Side-chain requirements of a minibinder for a 14-3-3 protein

The binding groove of this eukaryotic 14-3-3 domain-containing protein poses a problem of mixed chemistry. Exposed leucines line one wall and basic residues crowd the other, with carboxylates close to both, so a binder must cover nonpolar surface without stranding charges.

Target sequence: MDTEKERDRHVYIARIAEQAERYDEMVEAMKSIAKLDVELSLEERNLLSVGYKNVIGSRRVAWRILSSIENREEGKGHEQNVKKIKDYMKKVEDELAVICNDILATIDHHLLPSTKSGESAVFYHKMKGDYFRYLAEFKISGDHKEVKDQSLKAYEAATAIAASDLAPTHPIRLGLALNFSVFYYEILNSPERACHMAKQAFDEAISELDNIDEESYKDSTLILQLIKDNLTLWTSNISEEGGAGEPQGR

Starting sequence of the 88-residue helical binder: MSAREEVEELYREYKRLERKARRQRKASPELKEEIREFFSRLKRILPEELRRSVERLMETVLEHPEGFDRLHDIFDHYLDLLWRRLNR

Predicted starting complex, target first:
């Protein structure tokens, strides 16, 4: 059986599925490549990431909209509607869990074991951190603690490898710092740690801008701007807040 | 209109503009003006500290042939940021 021809067919399907906005089929094509247990190329990693980003993204937005509707109906005293919305949100949460667990298992069983480069290892550990973080956005109680701890472990693993193998200006290293700092801020409720991480990544990248790869320059500077935006907001909020965060559910 | 409803409306407008940009290889003057109006709305609801950054990103989107490829990353960042602030 010609694995390279099978791989090429799946890449082609993923490309045209992306253009057709058929992201479920895009993901299935890229999973078929992952199951060949080969190290993915840069293009293949990006196709995998784009596919899952779109599949999960639509559910994350749906969940947020339903949560907003639930709050409005609760504020109006429409308790029967609130119960219906909660039931529908459970369906979306189940879909989110299926999607997250699917990519997390694919990374663990196929993508990481086939990884030979530091760049790919950072990419996949960062993805694990991201998808555990998405689980943490809606999971509660003991489940929340478990996915939070798994997200932290994955981001730490990615950070260690990135510090060893990637330049401070590398887009994957900067994207990791962006998302890991958001994890500290939003999931761990640790704004000082989030700011420290984001500032450290920003300052290290700025100090090495002369060494930046010209192909990566646009991506690196975009991500740096996003890191700086977070720092600007987080630093002003730390100065203004005198205590623990407010209770949820307004 | 509540702040949550404004973010929801901005998200729908972003998706409309993304689809319209995807159908054009080169942005028409009309599409560019719609994008400027969208960034103006985004700038007004974001904290004042970020307004200069939003202006720079808008210019990047409008100035480069690949600018529309970056539109979703920019919008995802700011919409996630606004959504997270509203749920804090």
């Amino acid at each position: 059986m010609d694995t390279e021809k099978e791989r090429d067919r799946h890449v082609y399907i993923a490309r045209i599925a992306e253009q057709a906005e058929r992201y479920d089929e895009m993901v299935e094509a890229m999973k078929s490549i992952a199951k060949l247990d080969v190290e993915l190329s840069l293009e293949e990693r990006n196709l995998l990431s784009v596919g899952y980003k779109n599949v999960i993204g639509s559910r994350r937005v749906a969940w947020r909209i339903l949560s907003s509707i639930e709050n409005r109906e609760e504020g109006k005293g429409h308790e029967q509607n609130v119960k219906k919305i909660k039931d529908y949100m459970k369906k979306v949460e189940d879909e989110l869990a299926v999607i997250c667990n699917d990519i997390l298992a694919t990374i663990d069983h196929h993508l990481l074991p086939s990884t030979k480069s530091g760049e790919s290892a950072v990419f996949y550990h960062k993805m694990k951190g991201d998808y555990f973080r998405y689980l943490a956005e809606f999971k509660i109680s003991g489940d929340h603690k478990e996915v939070k701890d798994q997200s932290l472990k994955a981001y730490e693993a990615a950070t260690a490898i990135a510090a060893s193998d990637l330049a401070p200006t590398h887009p994957i290293r900067l994207g990791l710092a962006l998302n890991f700092s958001v994890f500290y801020y939003e999931i761990l409720n640790s704004p000082e740690r989030a700011c420290h991480m984001a500032k450290q990544a920003f300052d290290e990248a700025i100090s090495e801008l002369d060494n930046i790869d010209e192909e990566s320059y646009k991506d690196s500077t975009l991500i740096l701007q996003l890191i700086k935006d977070n720092l600007t907001l987080w630093t002003s909020n730390i100065s203004e807040e005198g205590g623990a965060g407010e209770p949820q559910g307004r | 209109m509540s702040a949550r409803e404004e973010v929801e409306e901005l998200y729908r407008e972003y998706k409309r503009l993304e689809r319209k940009a995807r159908r054009q290889r080169k942005a028409s003057p009309e599409l560019k003006e719609e994008i400027r109006e969208f960034f103006s709305r985004l700038k007004r609801i974001l904290p004042e500290e970020l307004r200069r950054s939003v202006e720079r990103l808008m210019e990047t989107v409008l100035e480069h042939p690949e600018g529309f490829d970056r539109l979703h990353d920019i919008f995802d960042h700011y919409l996630d940021l606004l959504w997270r602030r509203l749920n804090r």

All structures and outcomes described here were computed, and none was measured by experiment. Each variant was compared with the parent sequence, the best design at that point, and replaced it only where stated. Mutated residues belong to the binder and their contact partners to the target.

1. Leucine 71, which had no steady target contact, was mutated to histidine. Predicted binding was stronger, and the mutation was retained. His71 grazed Leu222, while binder Arg4 and Arg22 gained contacts with Ser68 and Gln19, suggesting a small adjustment of the whole pose.

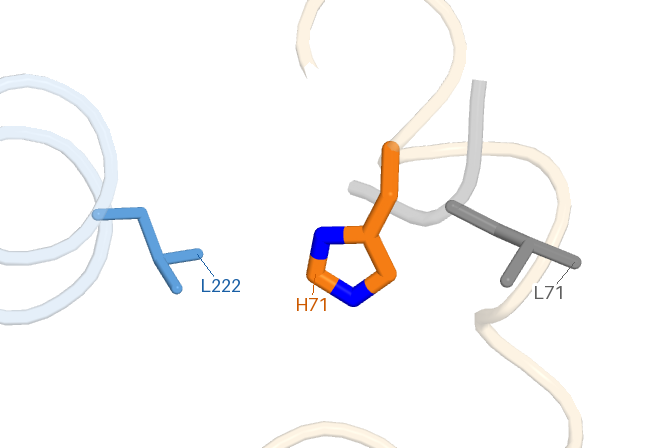
Leucine 71 (gray, overlaid on the new pose) to histidine (orange), with target Leu222 (blue). Dashes in these pictures mark polar contacts in a single prediction; the description keeps to bonds found in a majority of the models.

2. Serine 53 to leucine was combined with arginine 84 to histidine. The serine had hydrogen-bonded to Gln225 and Asp229, and the arginine had formed a salt bridge with Glu186. The pair was predicted to weaken binding greatly. No reliable pose emerged, and the two effects could not be separated.

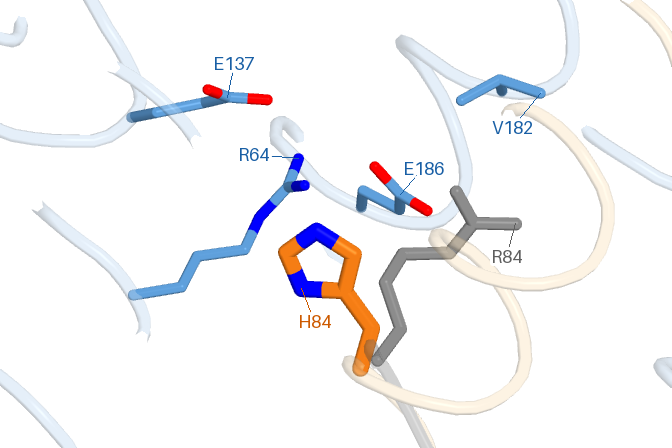
Arginine 84 to histidine, with target Arg64, Glu137, Val182 and Glu186.

3. Leucine 50, which rested against Asp229 and Leu233, was changed to tyrosine. This was computed to be highly unfavorable. The binder could not be placed with confidence, so this parent sequence may have accommodated the larger ring poorly.

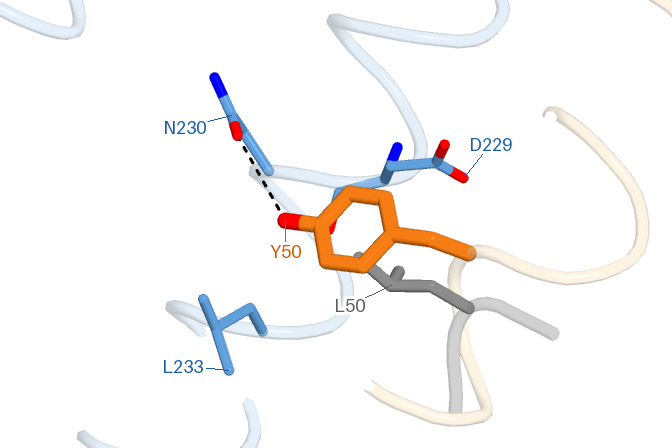
Leucine 50 to tyrosine, with target Asp229, Asn230 and Leu233.

4. Threonine 60 to phenylalanine enlarged a side chain lying against Leu222. Predicted binding was reduced. The ring still met Leu222, leaving the decline unexplained by the contacts.

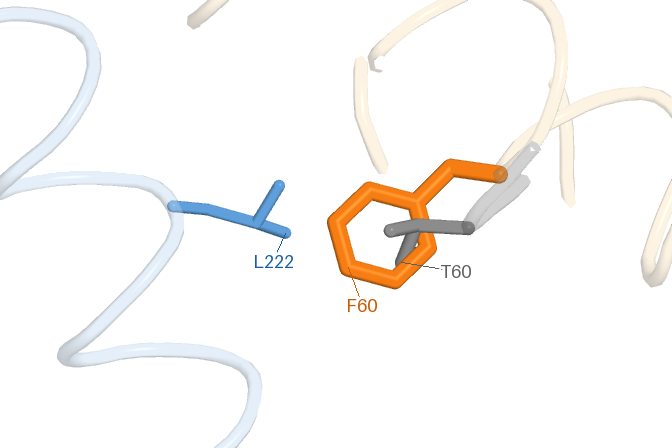
Threonine 60 to phenylalanine, with target Leu222.

5. Aspartate 69, which lacked a consistent partner, was mutated to arginine. The charge reversal was predicted to impair binding severely. Arg69 nevertheless formed a salt bridge with target Glu18, and binder Arg22 shifted from Gln19 to the backbone of that glutamate. Crowding two arginines there may have cost more than the bridge returned.

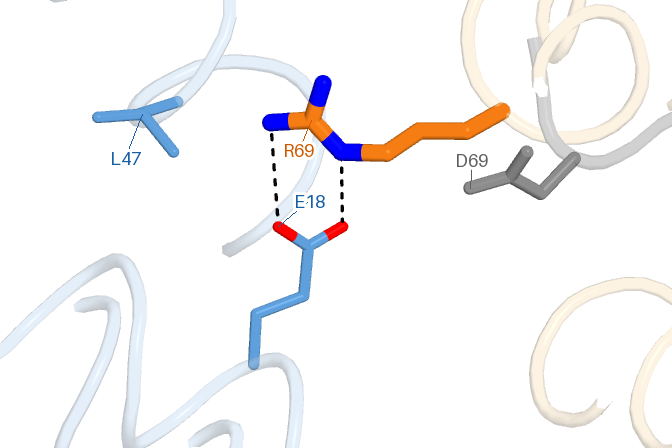
Aspartate 69 to arginine, with target Glu18 and Leu47.

6. Histidine 77, which touched Leu178 and Leu226 and hydrogen-bonded to Asn230, was changed to aspartate. Predicted binding was far weaker, and the pose became uncertain. A short carboxylate would probably cover the leucines poorly and be costly to desolvate.

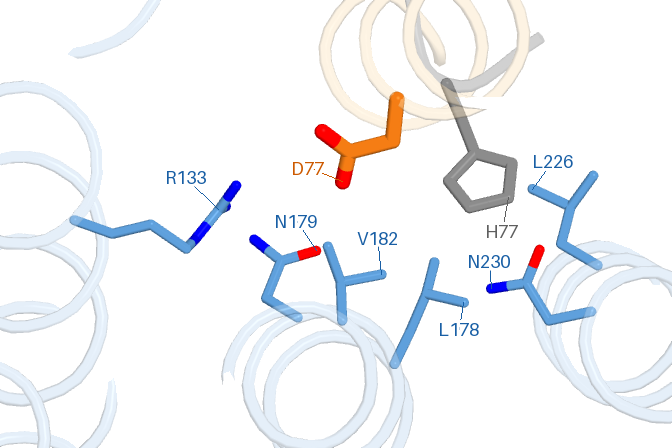
Histidine 77 to aspartate, with target Leu178, Leu226 and Asn230.

7. Arginine 84 to lysine preserved the charge that had paired with Glu186. The mutation was computed to be unfavorable. Lys84 lost that pairing and lay near Arg60 and Arg64, while binder Asp80 lost its bridge to Arg60, pointing to repulsion from a misplaced positive charge.

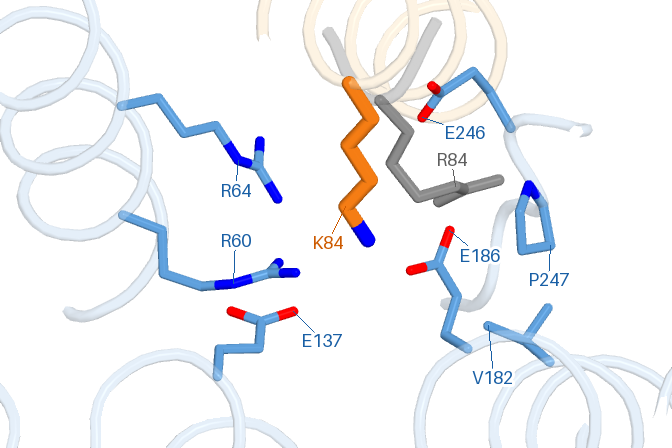
Arginine 84 to lysine, with target Arg60, Arg64 and Glu186.

8. Leucine 57, in light contact with Leu222 and Gln225, was mutated to phenylalanine. This was predicted to weaken binding. The ring only brushed Leu222, and binder His77 lost its hydrogen bond to Asn230, perhaps because the added bulk displaced the neighboring helix.

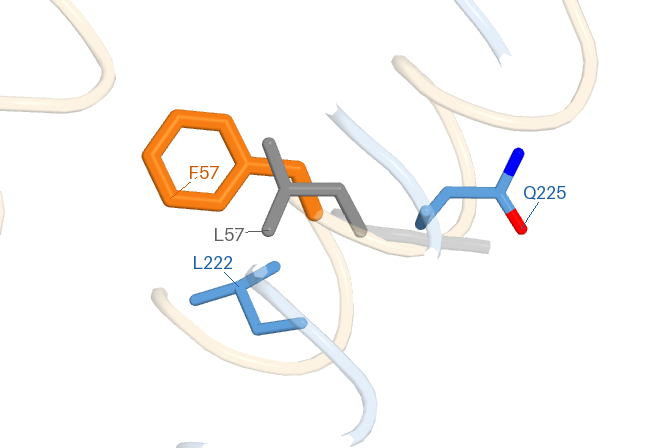
Leucine 57 to phenylalanine, with target Leu222 and Gln225.

9. Serine 53 to lysine was paired with histidine 64 to glutamine. Ser53 had bonded to Gln225 and Asp229, whereas His64, in a loop, just reached Lys218. Predicted binding was sharply reduced, with no dependable pose. Loss of the compact serine was a plausible cause, although neither mutation was tested alone.

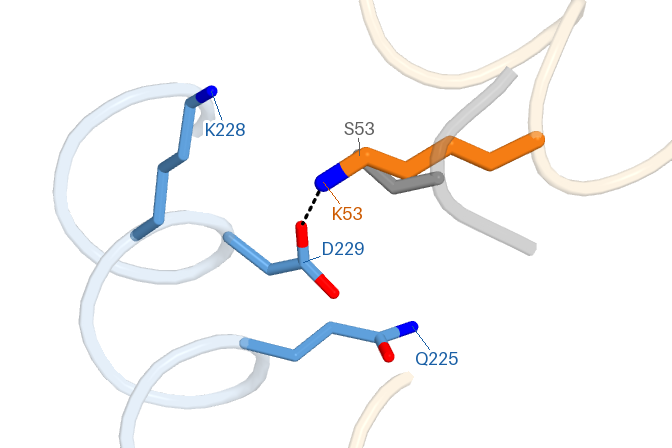
Serine 53 to lysine, with target Gln225, Lys228 and Asp229.

10. Asparagine 87, which skimmed Ser68, was changed to aspartate. Predicted binding was essentially unchanged, and the parent sequence stood. Asp87 had no lasting contact, consistent with a peripheral position.

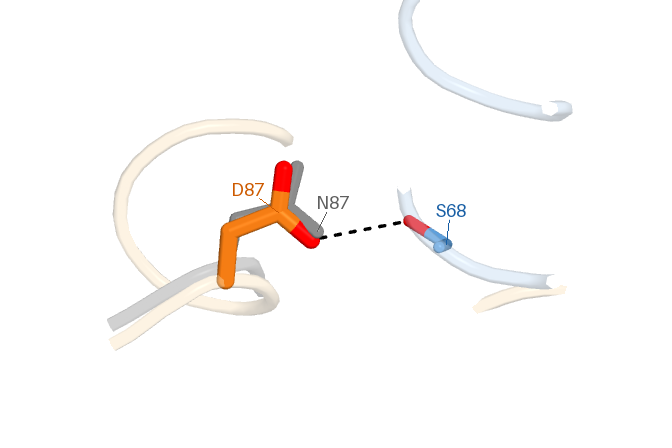
Asparagine 87 to aspartate, with target Ser68.

11. Tyrosine 11 to lysine replaced a first-helix ring that lay on Val61. The change was computed to be strongly unfavorable. Lysine scarcely reached the valine, and contacts gained elsewhere apparently could not make up for the lost nonpolar cover.

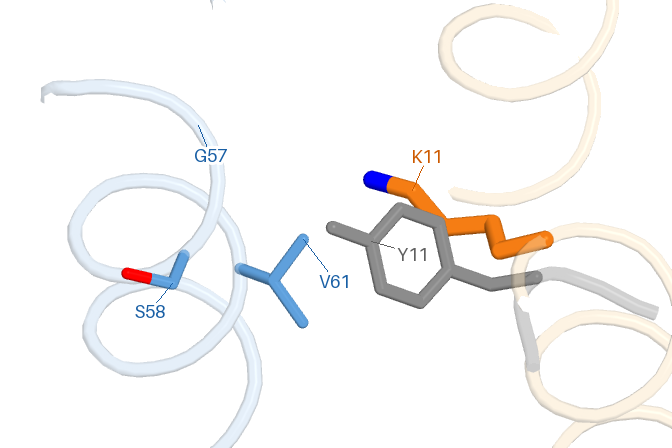
Tyrosine 11 to lysine, with target Gly57, Ser58 and Val61.

12. Leucine 50 to tyrosine and threonine 60 to phenylalanine were next made together, the former beside Asp229 and Leu233, the latter beside Leu222. Although each had fared badly alone, the pair was predicted to strengthen binding, and both were carried forward. Tyr50 kept the leucine's partners, added Leu226 and hydrogen-bonded to Asn230, while Phe60 spanned Lys218 and Leu222. Enlarging both ends of the third helix may have permitted a seating that neither ring supported singly.

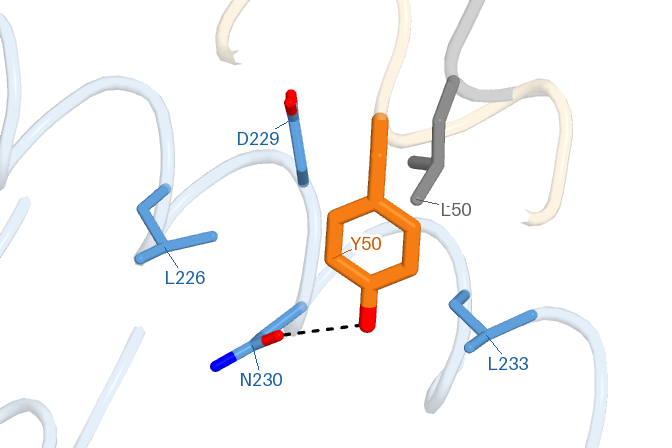
Leucine 50 to tyrosine, with target Leu226, Asp229, Asn230 and Leu233.

13. Tryptophan 83, which lay across Arg64 and Ile65, was mutated to tyrosine. Predicted binding was much weaker. Tyr83 retained only Arg64, suggesting that the broader indole was needed to reach the isoleucine.

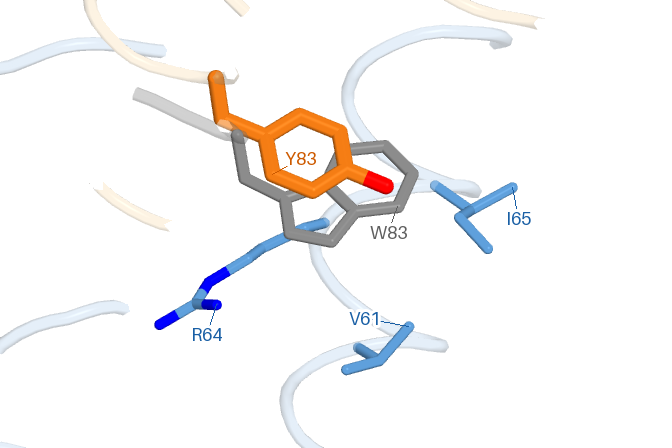
Tryptophan 83 to tyrosine, with target Val61, Arg64 and Ile65.

14. Aspartate 80, salt-bridged to Arg60 and Arg64 but also close to Glu137, was changed to histidine. This was predicted to impair binding greatly, and no trustworthy pose resulted. A largely neutral ring presumably could not balance the arginines.

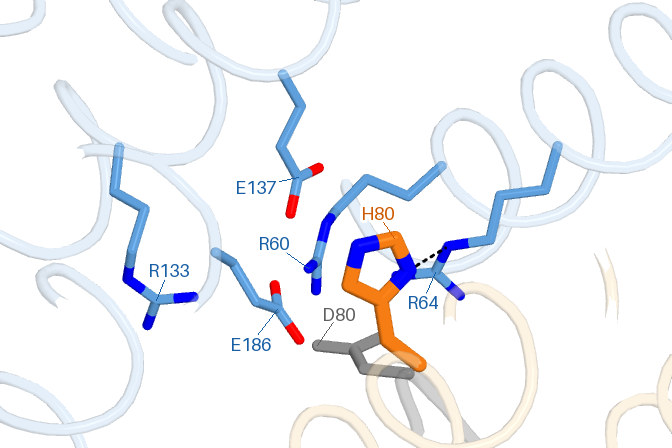
Aspartate 80 to histidine, with target Arg60, Arg64 and Glu137.

15. Aspartate 80 to serine exchanged the same arginine-bound carboxylate for a small hydroxyl. Predicted binding was again far weaker and the pose unresolved. Since large and small replacements fared alike, the negative charge was probably what mattered.

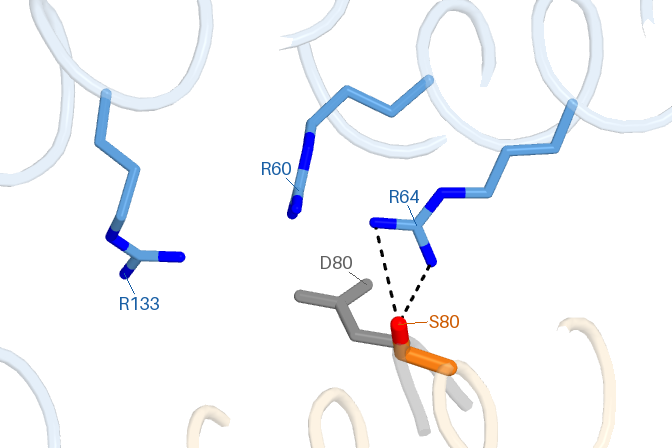
Aspartate 80 to serine, with target Arg60, Arg64 and Arg133.

16. Leucine 79, a fourth-helix residue without a steady target partner, was mutated to phenylalanine. Predicted binding was improved, and this variant became the parent sequence. Phe79 also stayed off the target, but Lys53 exchanged its bridge to binder Asp73 for bonds to binder Tyr14 and Glu18. The ring may have acted indirectly, repositioning the first helix through internal packing.

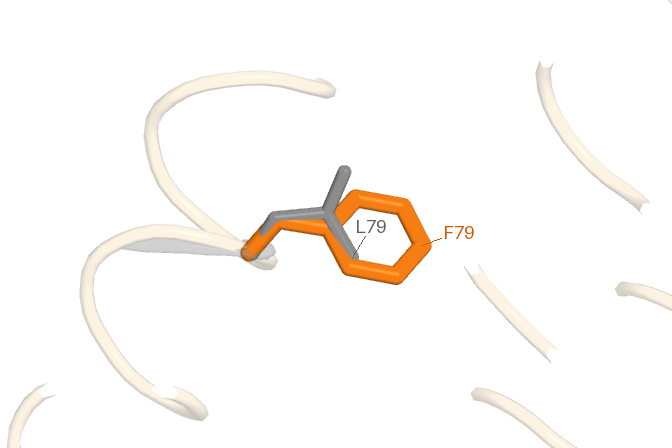
Leucine 79 to phenylalanine, with no target residue near enough to show.

17. Glutamate 8 to methionine accompanied arginine 22 to glutamine. Glu8 had leaned on Ile65, while Arg22 had salt-bridged to target Glu18 and hydrogen-bonded to Tyr23. The pair was computed to be about neutral and was not kept. Met8 still met Ile65 and Gln22 hydrogen-bonded to target Glu18, so comparable contacts may have sufficed, though opposing effects could also have cancelled.

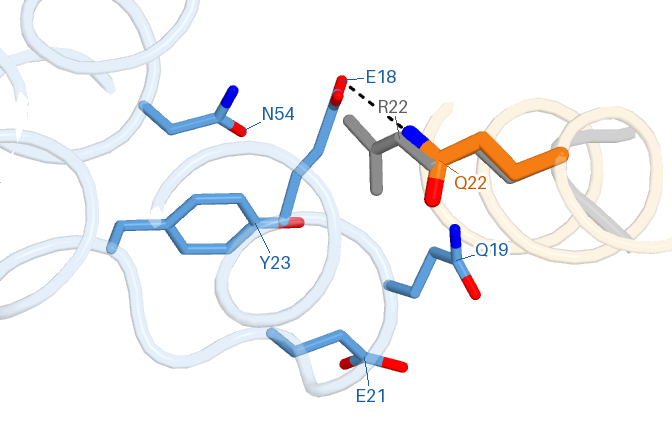
Arginine 22 to glutamine, with target Glu18, Glu21 and Tyr23.

18. Arginine 84, still paired with Glu186, was changed to asparagine. Predicted binding stayed about the same, and arginine was retained. Asn84 made only glancing contact with Arg64 and Glu186, while binder Glu63 regained a bridge to Lys218. The Glu186 bridge thus appeared dispensable here, implying that lysine had suffered mainly from where its charge lay.

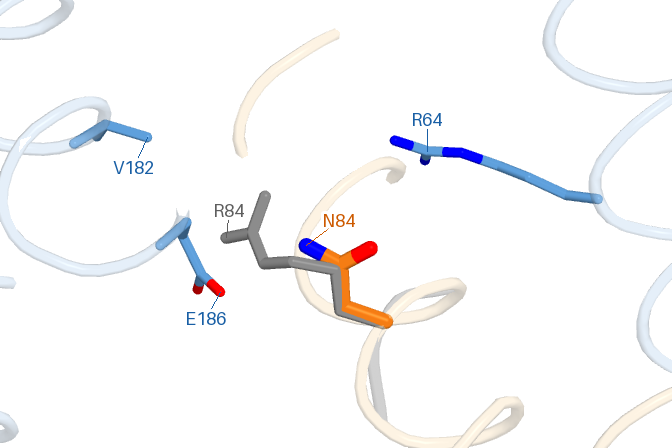
Arginine 84 to asparagine, with target Arg64, Val182 and Glu186.

The best design was variant 16, which carried Tyr50, Phe60, His71 and Phe79 and was predicted to bind far more strongly than the starting design.

Final sequence: MSAREEVEELYREYKRLERKARRQRKASPELKEEIREFFSRLKRILPEEYRRSVERLMEFVLEHPEGFDRHHDIFDHYFDLLWRRLNR

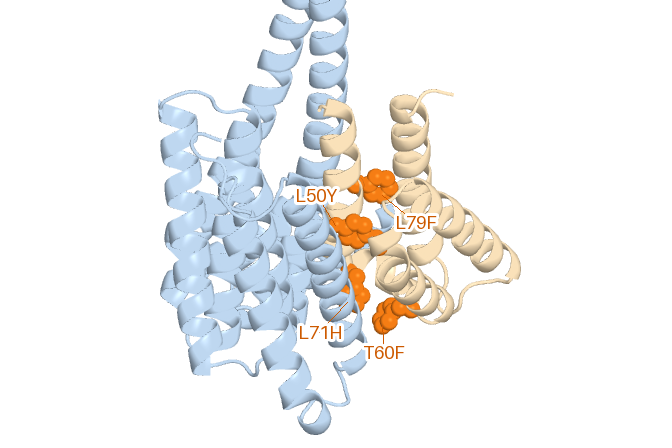
The final complex, with the target pale blue, the binder pale orange and the mutated side chains as orange spheres.

Along the target's leucine-rich wall, the predictions favored rings that combined nonpolar cover with hydrogen bonding: binder Tyr50 and His77 against Leu226 and Asn230, and His71 against Leu222 and Asp219. Tyr50 and Phe60 helped only as a pair. Between them, leucine was preferred to phenylalanine at position 57, and a small polar residue seemed suitable at 53, though only double mutants tested this. Across the groove, the predictions called for a carboxylate at binder position 80 facing Arg60 and Arg64, tryptophan at 83 over Arg64 and Ile65, and tyrosine at 11 on Val61, with phenylalanine at 79 behind the interface. Binder positions 84 and 87 tolerated asparagine and aspartate, respectively. The changes to avoid were removing the charge at 80, shrinking the ring at 83, and introducing aspartate at 77, arginine at 69, or lysine at 11 or 84.